# Varying the loops of a nanobody against a HigA antidote protein

The starting design was a 120-residue nanobody that set all three CDRs against a largely helical patch on its target, a HigA-family addiction module antidote protein from Bacteroidota. The structures and binding effects described here, however plausible, were computed rather than measured.

Target sequence: MNRKIKHNTHPGELFREEIINAYGLTITEVAEMLGVTRPAISNLVNEKAGMSPMMALRIAKVFGGNAALWVRMQATYDLREAESNWENIKLKPYKQAQIA

Starting nanobody: ELQLVESGGGLVQAGGSLTVSCAASGDVSGFILMGWSRQAPGKERELVAEILARSIITYADTVKGRFTISRDNAKNTLYLQMNSLKPEDTAMYYCAARQILPGGRGKEHWGQGTQVTVSG

Numbering runs sequentially along each chain and follows no antibody scheme. CDR1 lay against target I19, Y23 and G64. CDR2 spanned target E18, I19, L14, W70 and the stretch from F63 to N66, while CDR3 met target V62 and F63. All mutations were in the nanobody, and each step was compared with the current lead, initially this design.

## Step 1: F31W, I32Y, L52W, I57W

F31 made a backbone hydrogen bond to target Y23, I32 rested on target I19 and Y23, L52 covered target I19, F63 and G64, and I57 grazed target L69. Predicted affinity was lower, and no reliable pose emerged. Four larger aromatics may have crowded the interface.

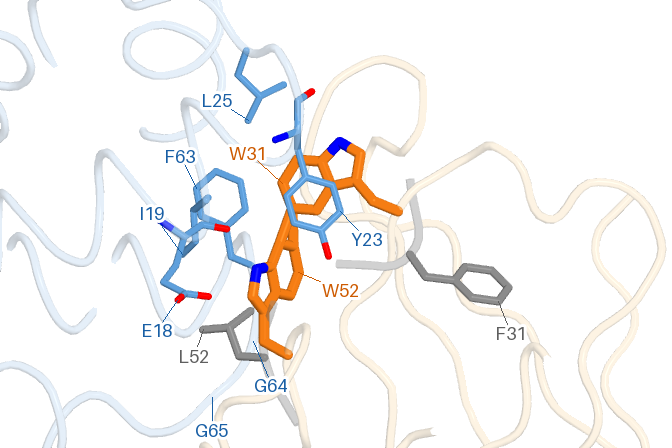
L52W and F31W overlaid on the starting pose, with old side chains gray, new ones orange, and target residues, including I19, Y23 and F63, blue. Only one of the repeated predictions is pictured each time, with dashes for its possible hydrogen bonds; some don't hold up in repeat predictions, and the text doesn't count them.

## Step 2: F31M, A53R, I100M, G104Y

F31 bonded to target Y23, A53 and I100 lay against target E18 and F63 respectively, and G104 skimmed target M33. The variant had lower predicted affinity. Its placement was too uncertain to implicate any one mutation.

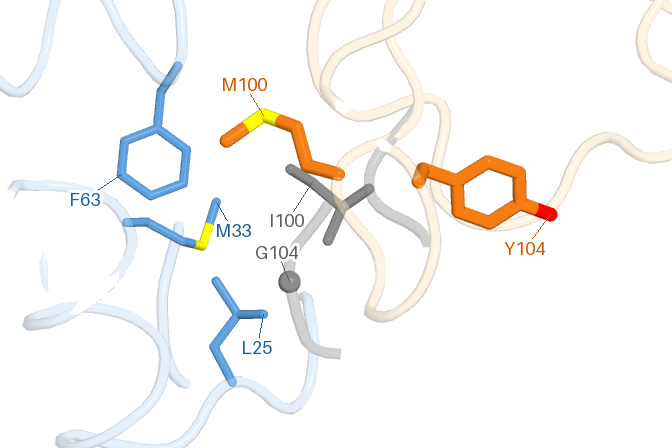
I100M and G104Y overlaid near target L25, M33 and F63.

## Step 3: E50T, R54L, I57Y, G104I

E50 hydrogen-bonded to the target's G65 backbone and R54 formed a salt bridge with target E18, while I57 and G104 brushed target L69 and M33. Predicted affinity came out lower, without a dependable pose. Removing two charged bonding groups was a plausible cost.

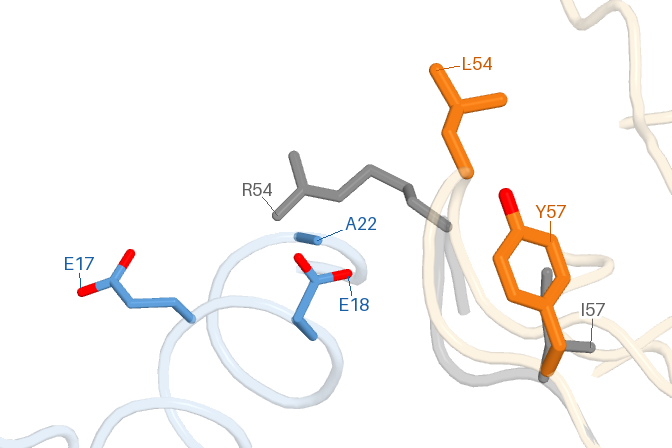
R54L and I57Y overlaid, with target E17, E18 and A22.

## Step 4: S55G

S55 only just reached target E18. Glycine gave lower predicted affinity and an uncertain pose. So faint a contact hardly explained this, though glycine might have loosened CDR2.

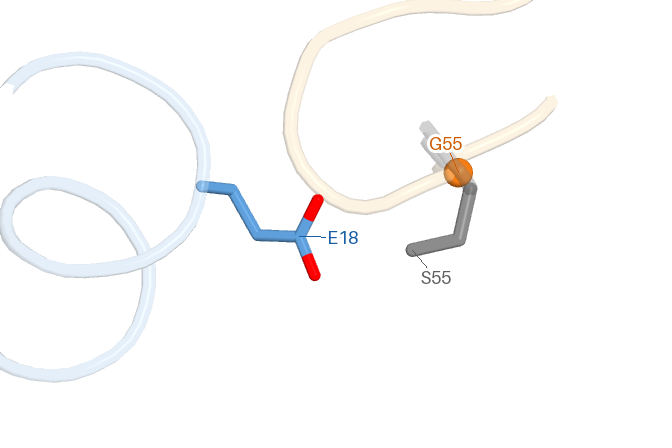
S55G overlaid beside target E18.

## Step 5: L52M

L52 sat on target I19, F63 and G64. With methionine, predicted affinity was lower and the binding geometry unclear. Both residues are hydrophobic, so leucine's branched shape probably mattered.

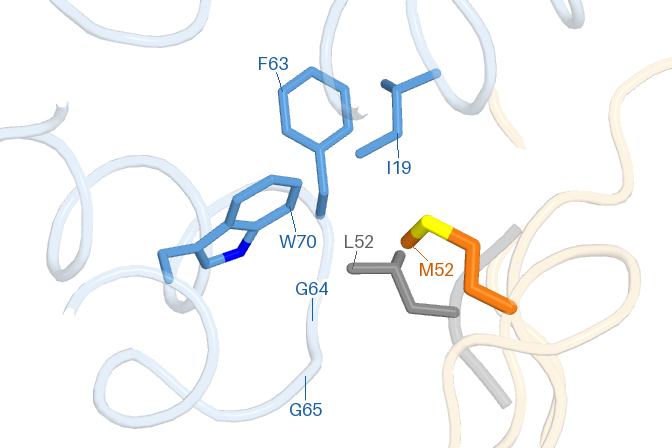
L52M overlaid among target I19, F63 and G64.

## Step 6: G30L, L52V, I100V, G103R

L52 and I100 shared target F63, G30 grazed target Y23, and G103 had no consistent partner. This set lowered predicted affinity and left the pose unresolved. The shorter valines may have fallen short of the target's F63 ring.

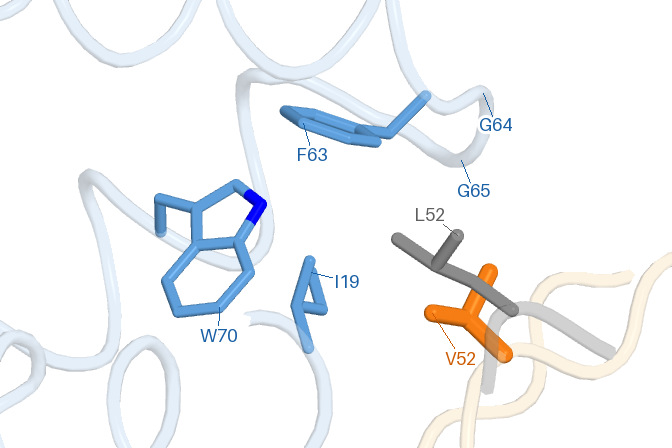
L52V overlaid near target I19, F63 and W70.

## Step 7: R54G

R54 held target E18 through packing, a backbone hydrogen bond and a salt bridge. Predicted affinity was lower with glycine. No trustworthy pose remained, but losing the charge pair and adding flexibility were likely reasons.

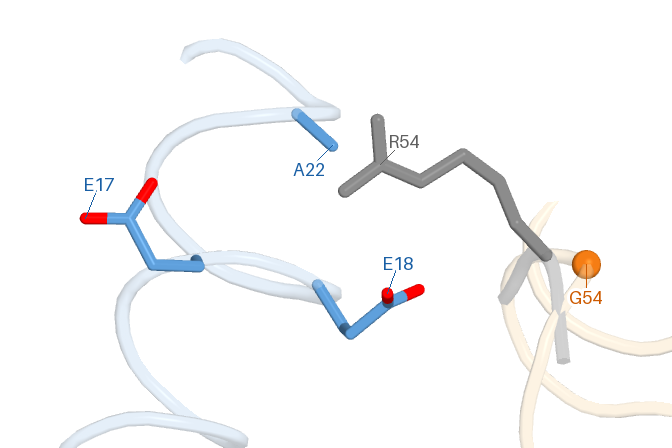
R54G overlaid beside target E17, E18 and A22.

## Step 8: F31L

F31 engaged target Y23 through a backbone hydrogen bond. Leucine gave higher predicted affinity, and this variant became the current lead. L31 kept the same bond, so the contacts did not explain the gain.

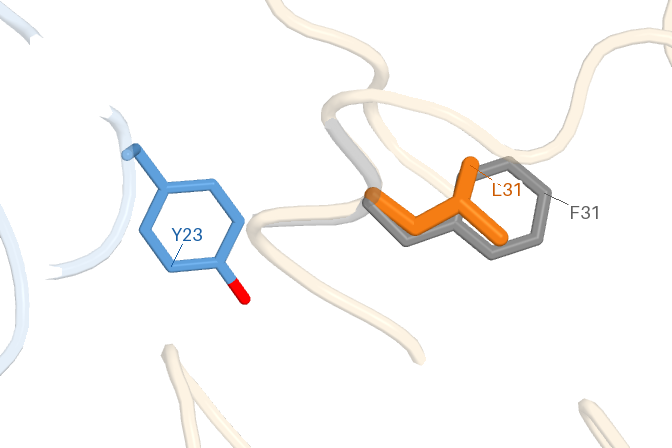
F31L beside target Y23.

## Step 9: G106I

G106, in CDR3, made no lasting contact with the target. Predicted affinity was much higher, and the mutation joined F31L in the current lead.

I106 packed against target M33, V62 and F63, probably burying a hydrophobic patch that glycine could not cover. Nanobody I100 also gained target Y23. In CDR2, R54 lost its packing and backbone bond with target E18, and I56 lost target L14, apparently affordable costs.

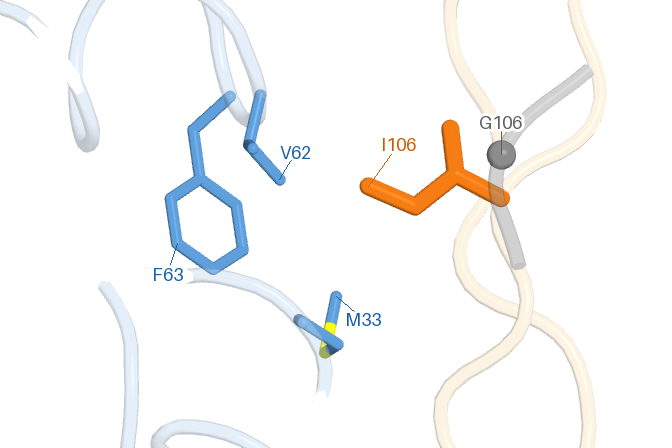
G106I with target M33, V62 and F63.

## Step 10: L31V, I32V, L33Y, T58S

L31 bonded to target Y23, I32 contacted target I19 and Y23, L33 covered target G64, and T58 leaned on target N66. The combination had higher predicted affinity, and all four mutations were carried forward.

V31 kept the backbone bond, V32 met target Y23 and F63, Y33 stayed on target G64, and S58 only brushed target N66 and L69. Nanobody E50 and L52 now packed against target G65, and E50 hydrogen-bonded to the target's N66 backbone. A closer fit around this target loop, where glycines leave the backbone accessible, may have helped, though no single mutation could be credited.

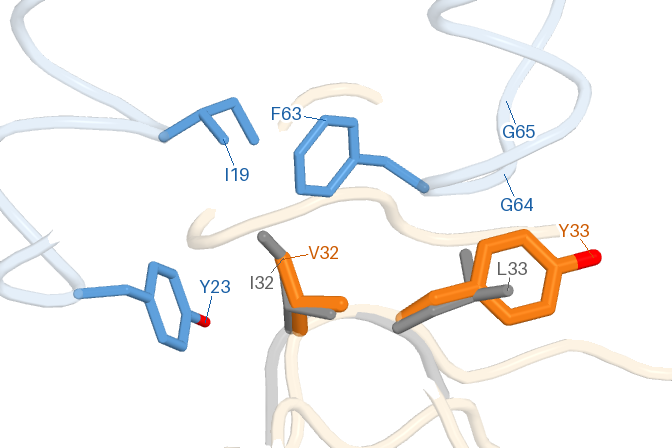
I32V and L33Y with target Y23, F63 and G64.

## Step 11: L52F

L52 now touched target I19, F63, G64 and G65. Phenylalanine made predicted affinity much lower, with no convincing pose. Its rigid ring was probably too large for a site so near the target's backbone.

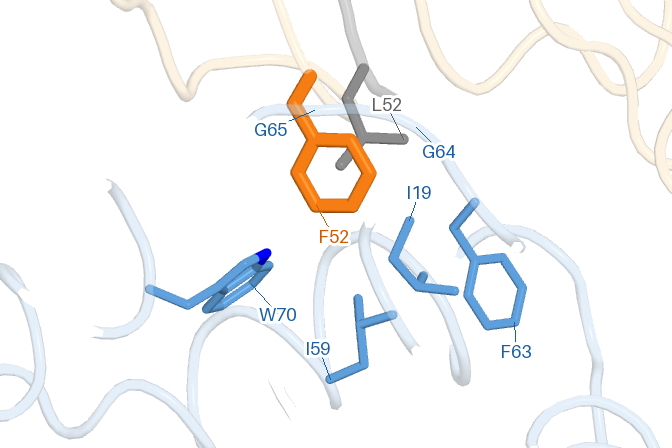
L52F among target I19, F63, G64 and G65.

## Step 12: G30L, V31D, Y33L, I100F

G30 grazed target Y23, V31 bonded to it, Y33 covered target G64, and I100 nestled against target Y23, L25 and F63. Predicted affinity was far lower, and the variant could not be placed reliably. Crowding at position 100 or the new charge in CDR1 could have contributed.

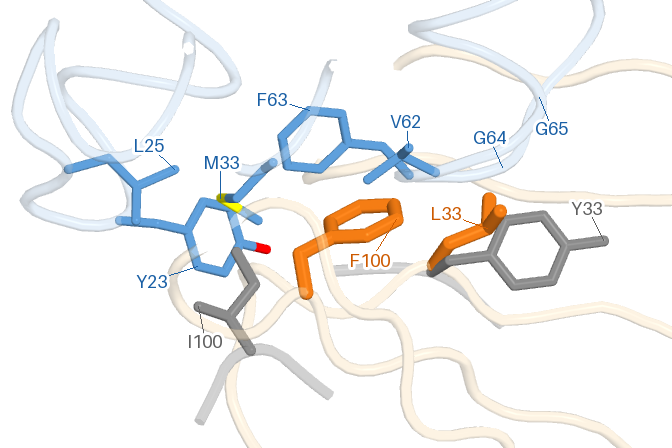
I100F and Y33L overlaid near target Y23, F63 and G64.

## Step 13: L52K, A53S, S58I, I100V

L52 and I100 flanked target F63, A53 met target E18, and S58 skimmed target N66 and L69. Much lower predicted affinity followed, with an unsettled pose. I suspected the lysine's charge in a hydrophobic site, though it was not tested alone.

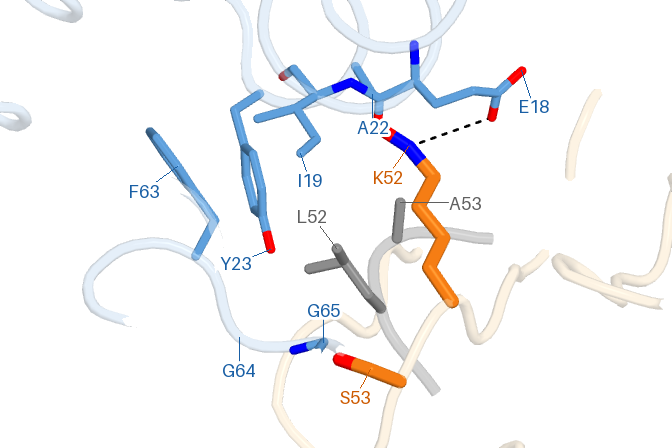
L52K and A53S with target E18, I19 and F63.

## Step 14: G30I, V31Y, A53H, G104F

G30 and V31 adjoined target Y23, A53 rested on target E18, and G104 grazed target M33. Predicted affinity ended up far lower.

I30 and Y31 kept the earlier contacts. H53 packed against target E18, A22 and Y23, hydrogen-bonding to the last, and F104 reached target E29 and M33. However, L52 lost target G65, R98 its bond to the target's V62 backbone, and I106 target M33. The added bulk seemed to displace more valuable contacts.

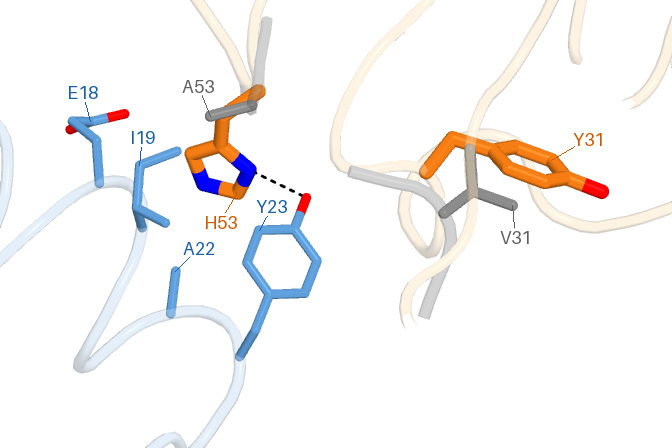
A53H and V31Y with target E18, A22 and Y23.

## Step 15: Y33W

Y33 lay over target G64. Predicted affinity was essentially unchanged, so the current lead kept tyrosine. W33 covered the same glycine, suggesting that either flat ring suited it, although nanobody E50 lost its bond to target N66.

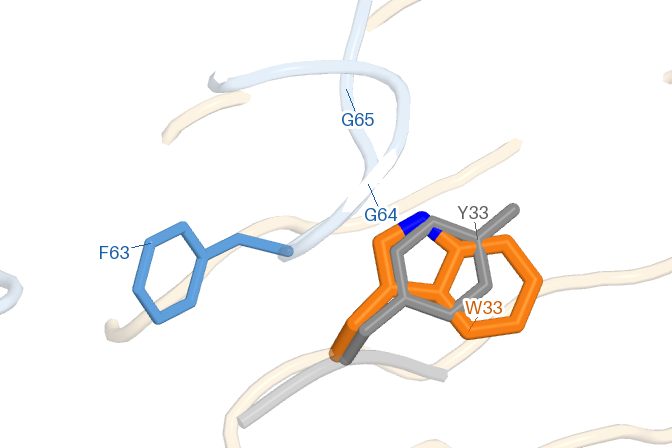
Y33W beside target F63, G64 and G65.

## Step 16: G30I, I57K, R98T, I100W

R98 hydrogen-bonded to the backbone of target K61 and V62, and I100 contacted target Y23, L25 and F63. G30 and I57 lightly touched target Y23 and L69. Predicted affinity was much lower and the pose doubtful. Threonine probably could not span arginine's distance, and tryptophan may have been too bulky.

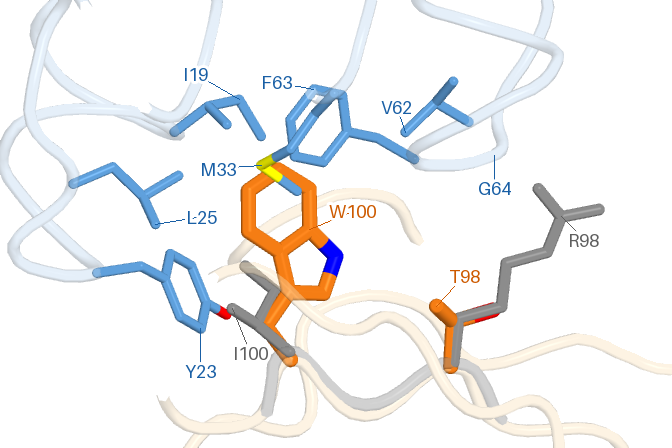
I100W and R98T overlaid near target Y23, V62 and F63.

## Step 17: G30A, V32P, Y33I, E50S

G30 skimmed target Y23, V32 met target Y23 and F63, and Y33 and E50 held the target's G64 to N66 loop. These mutations gave far lower predicted affinity and no clear placement. Proline might have distorted CDR1, while serine lacked glutamate's reach.

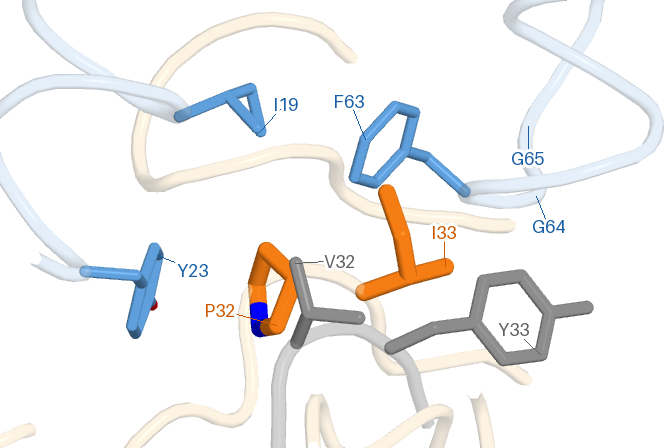
V32P and Y33I with target Y23, F63 and G64.

## Step 18: V32S, L52I, I56V, R98P

V32 and L52 shared target F63, I56 rested on target L14 and W70, and R98 bonded to target K61 and V62. Predicted affinity proved much lower, without a reliable pose. Thinner hydrophobic packing and the loss of arginine's hydrogen-bond donors were both possible causes.

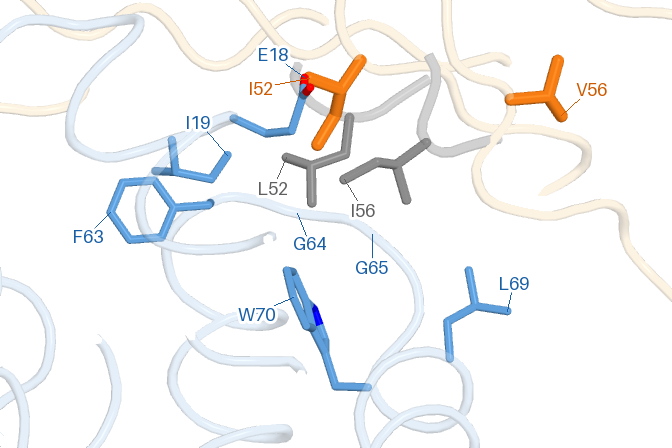
L52I and I56V overlaid near target I19, F63 and W70.

## The design with F31V, I32V, L33Y, T58S and G106I

The best design came from step 10, with much higher predicted affinity than the start.

Final nanobody: ELQLVESGGGLVQAGGSLTVSCAASGDVSGVVYMGWSRQAPGKERELVAEILARSIISYADTVKGRFTISRDNAKNTLYLQMNSLKPEDTAMYYCAARQILPGGRIKEHWGQGTQVTVSG

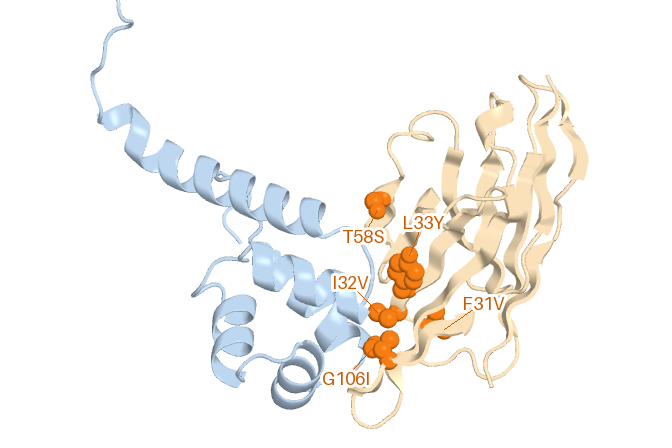
The whole final complex, with the target pale blue, the nanobody pale orange and side chains differing from the start as orange spheres.

## What this target wants from a binder

The predictions favored aliphatic side chains around target F63, supplied by nanobody V32, L52, I100 and I106. Isoleucine at 106, which also reached target M33, gave the largest single gain. Position 52 preferred leucine to methionine or phenylalanine, and every combination replacing it also fared worse.

Around that core, the favored nanobody had an aromatic at 33 over target G64, a modest aliphatic at 31, and I56 against target L14 and W70. It kept the R54 salt bridge to target E18, and long polar side chains, E50 and R98, that reached the target's backbone.

The predictions argued against glycine at nanobody positions 54 and 55. More tentatively, since the evidence came from combined mutations, they discouraged shortening E50 or R98, replacing I100, and adding bulk at the rim at the expense of central contacts.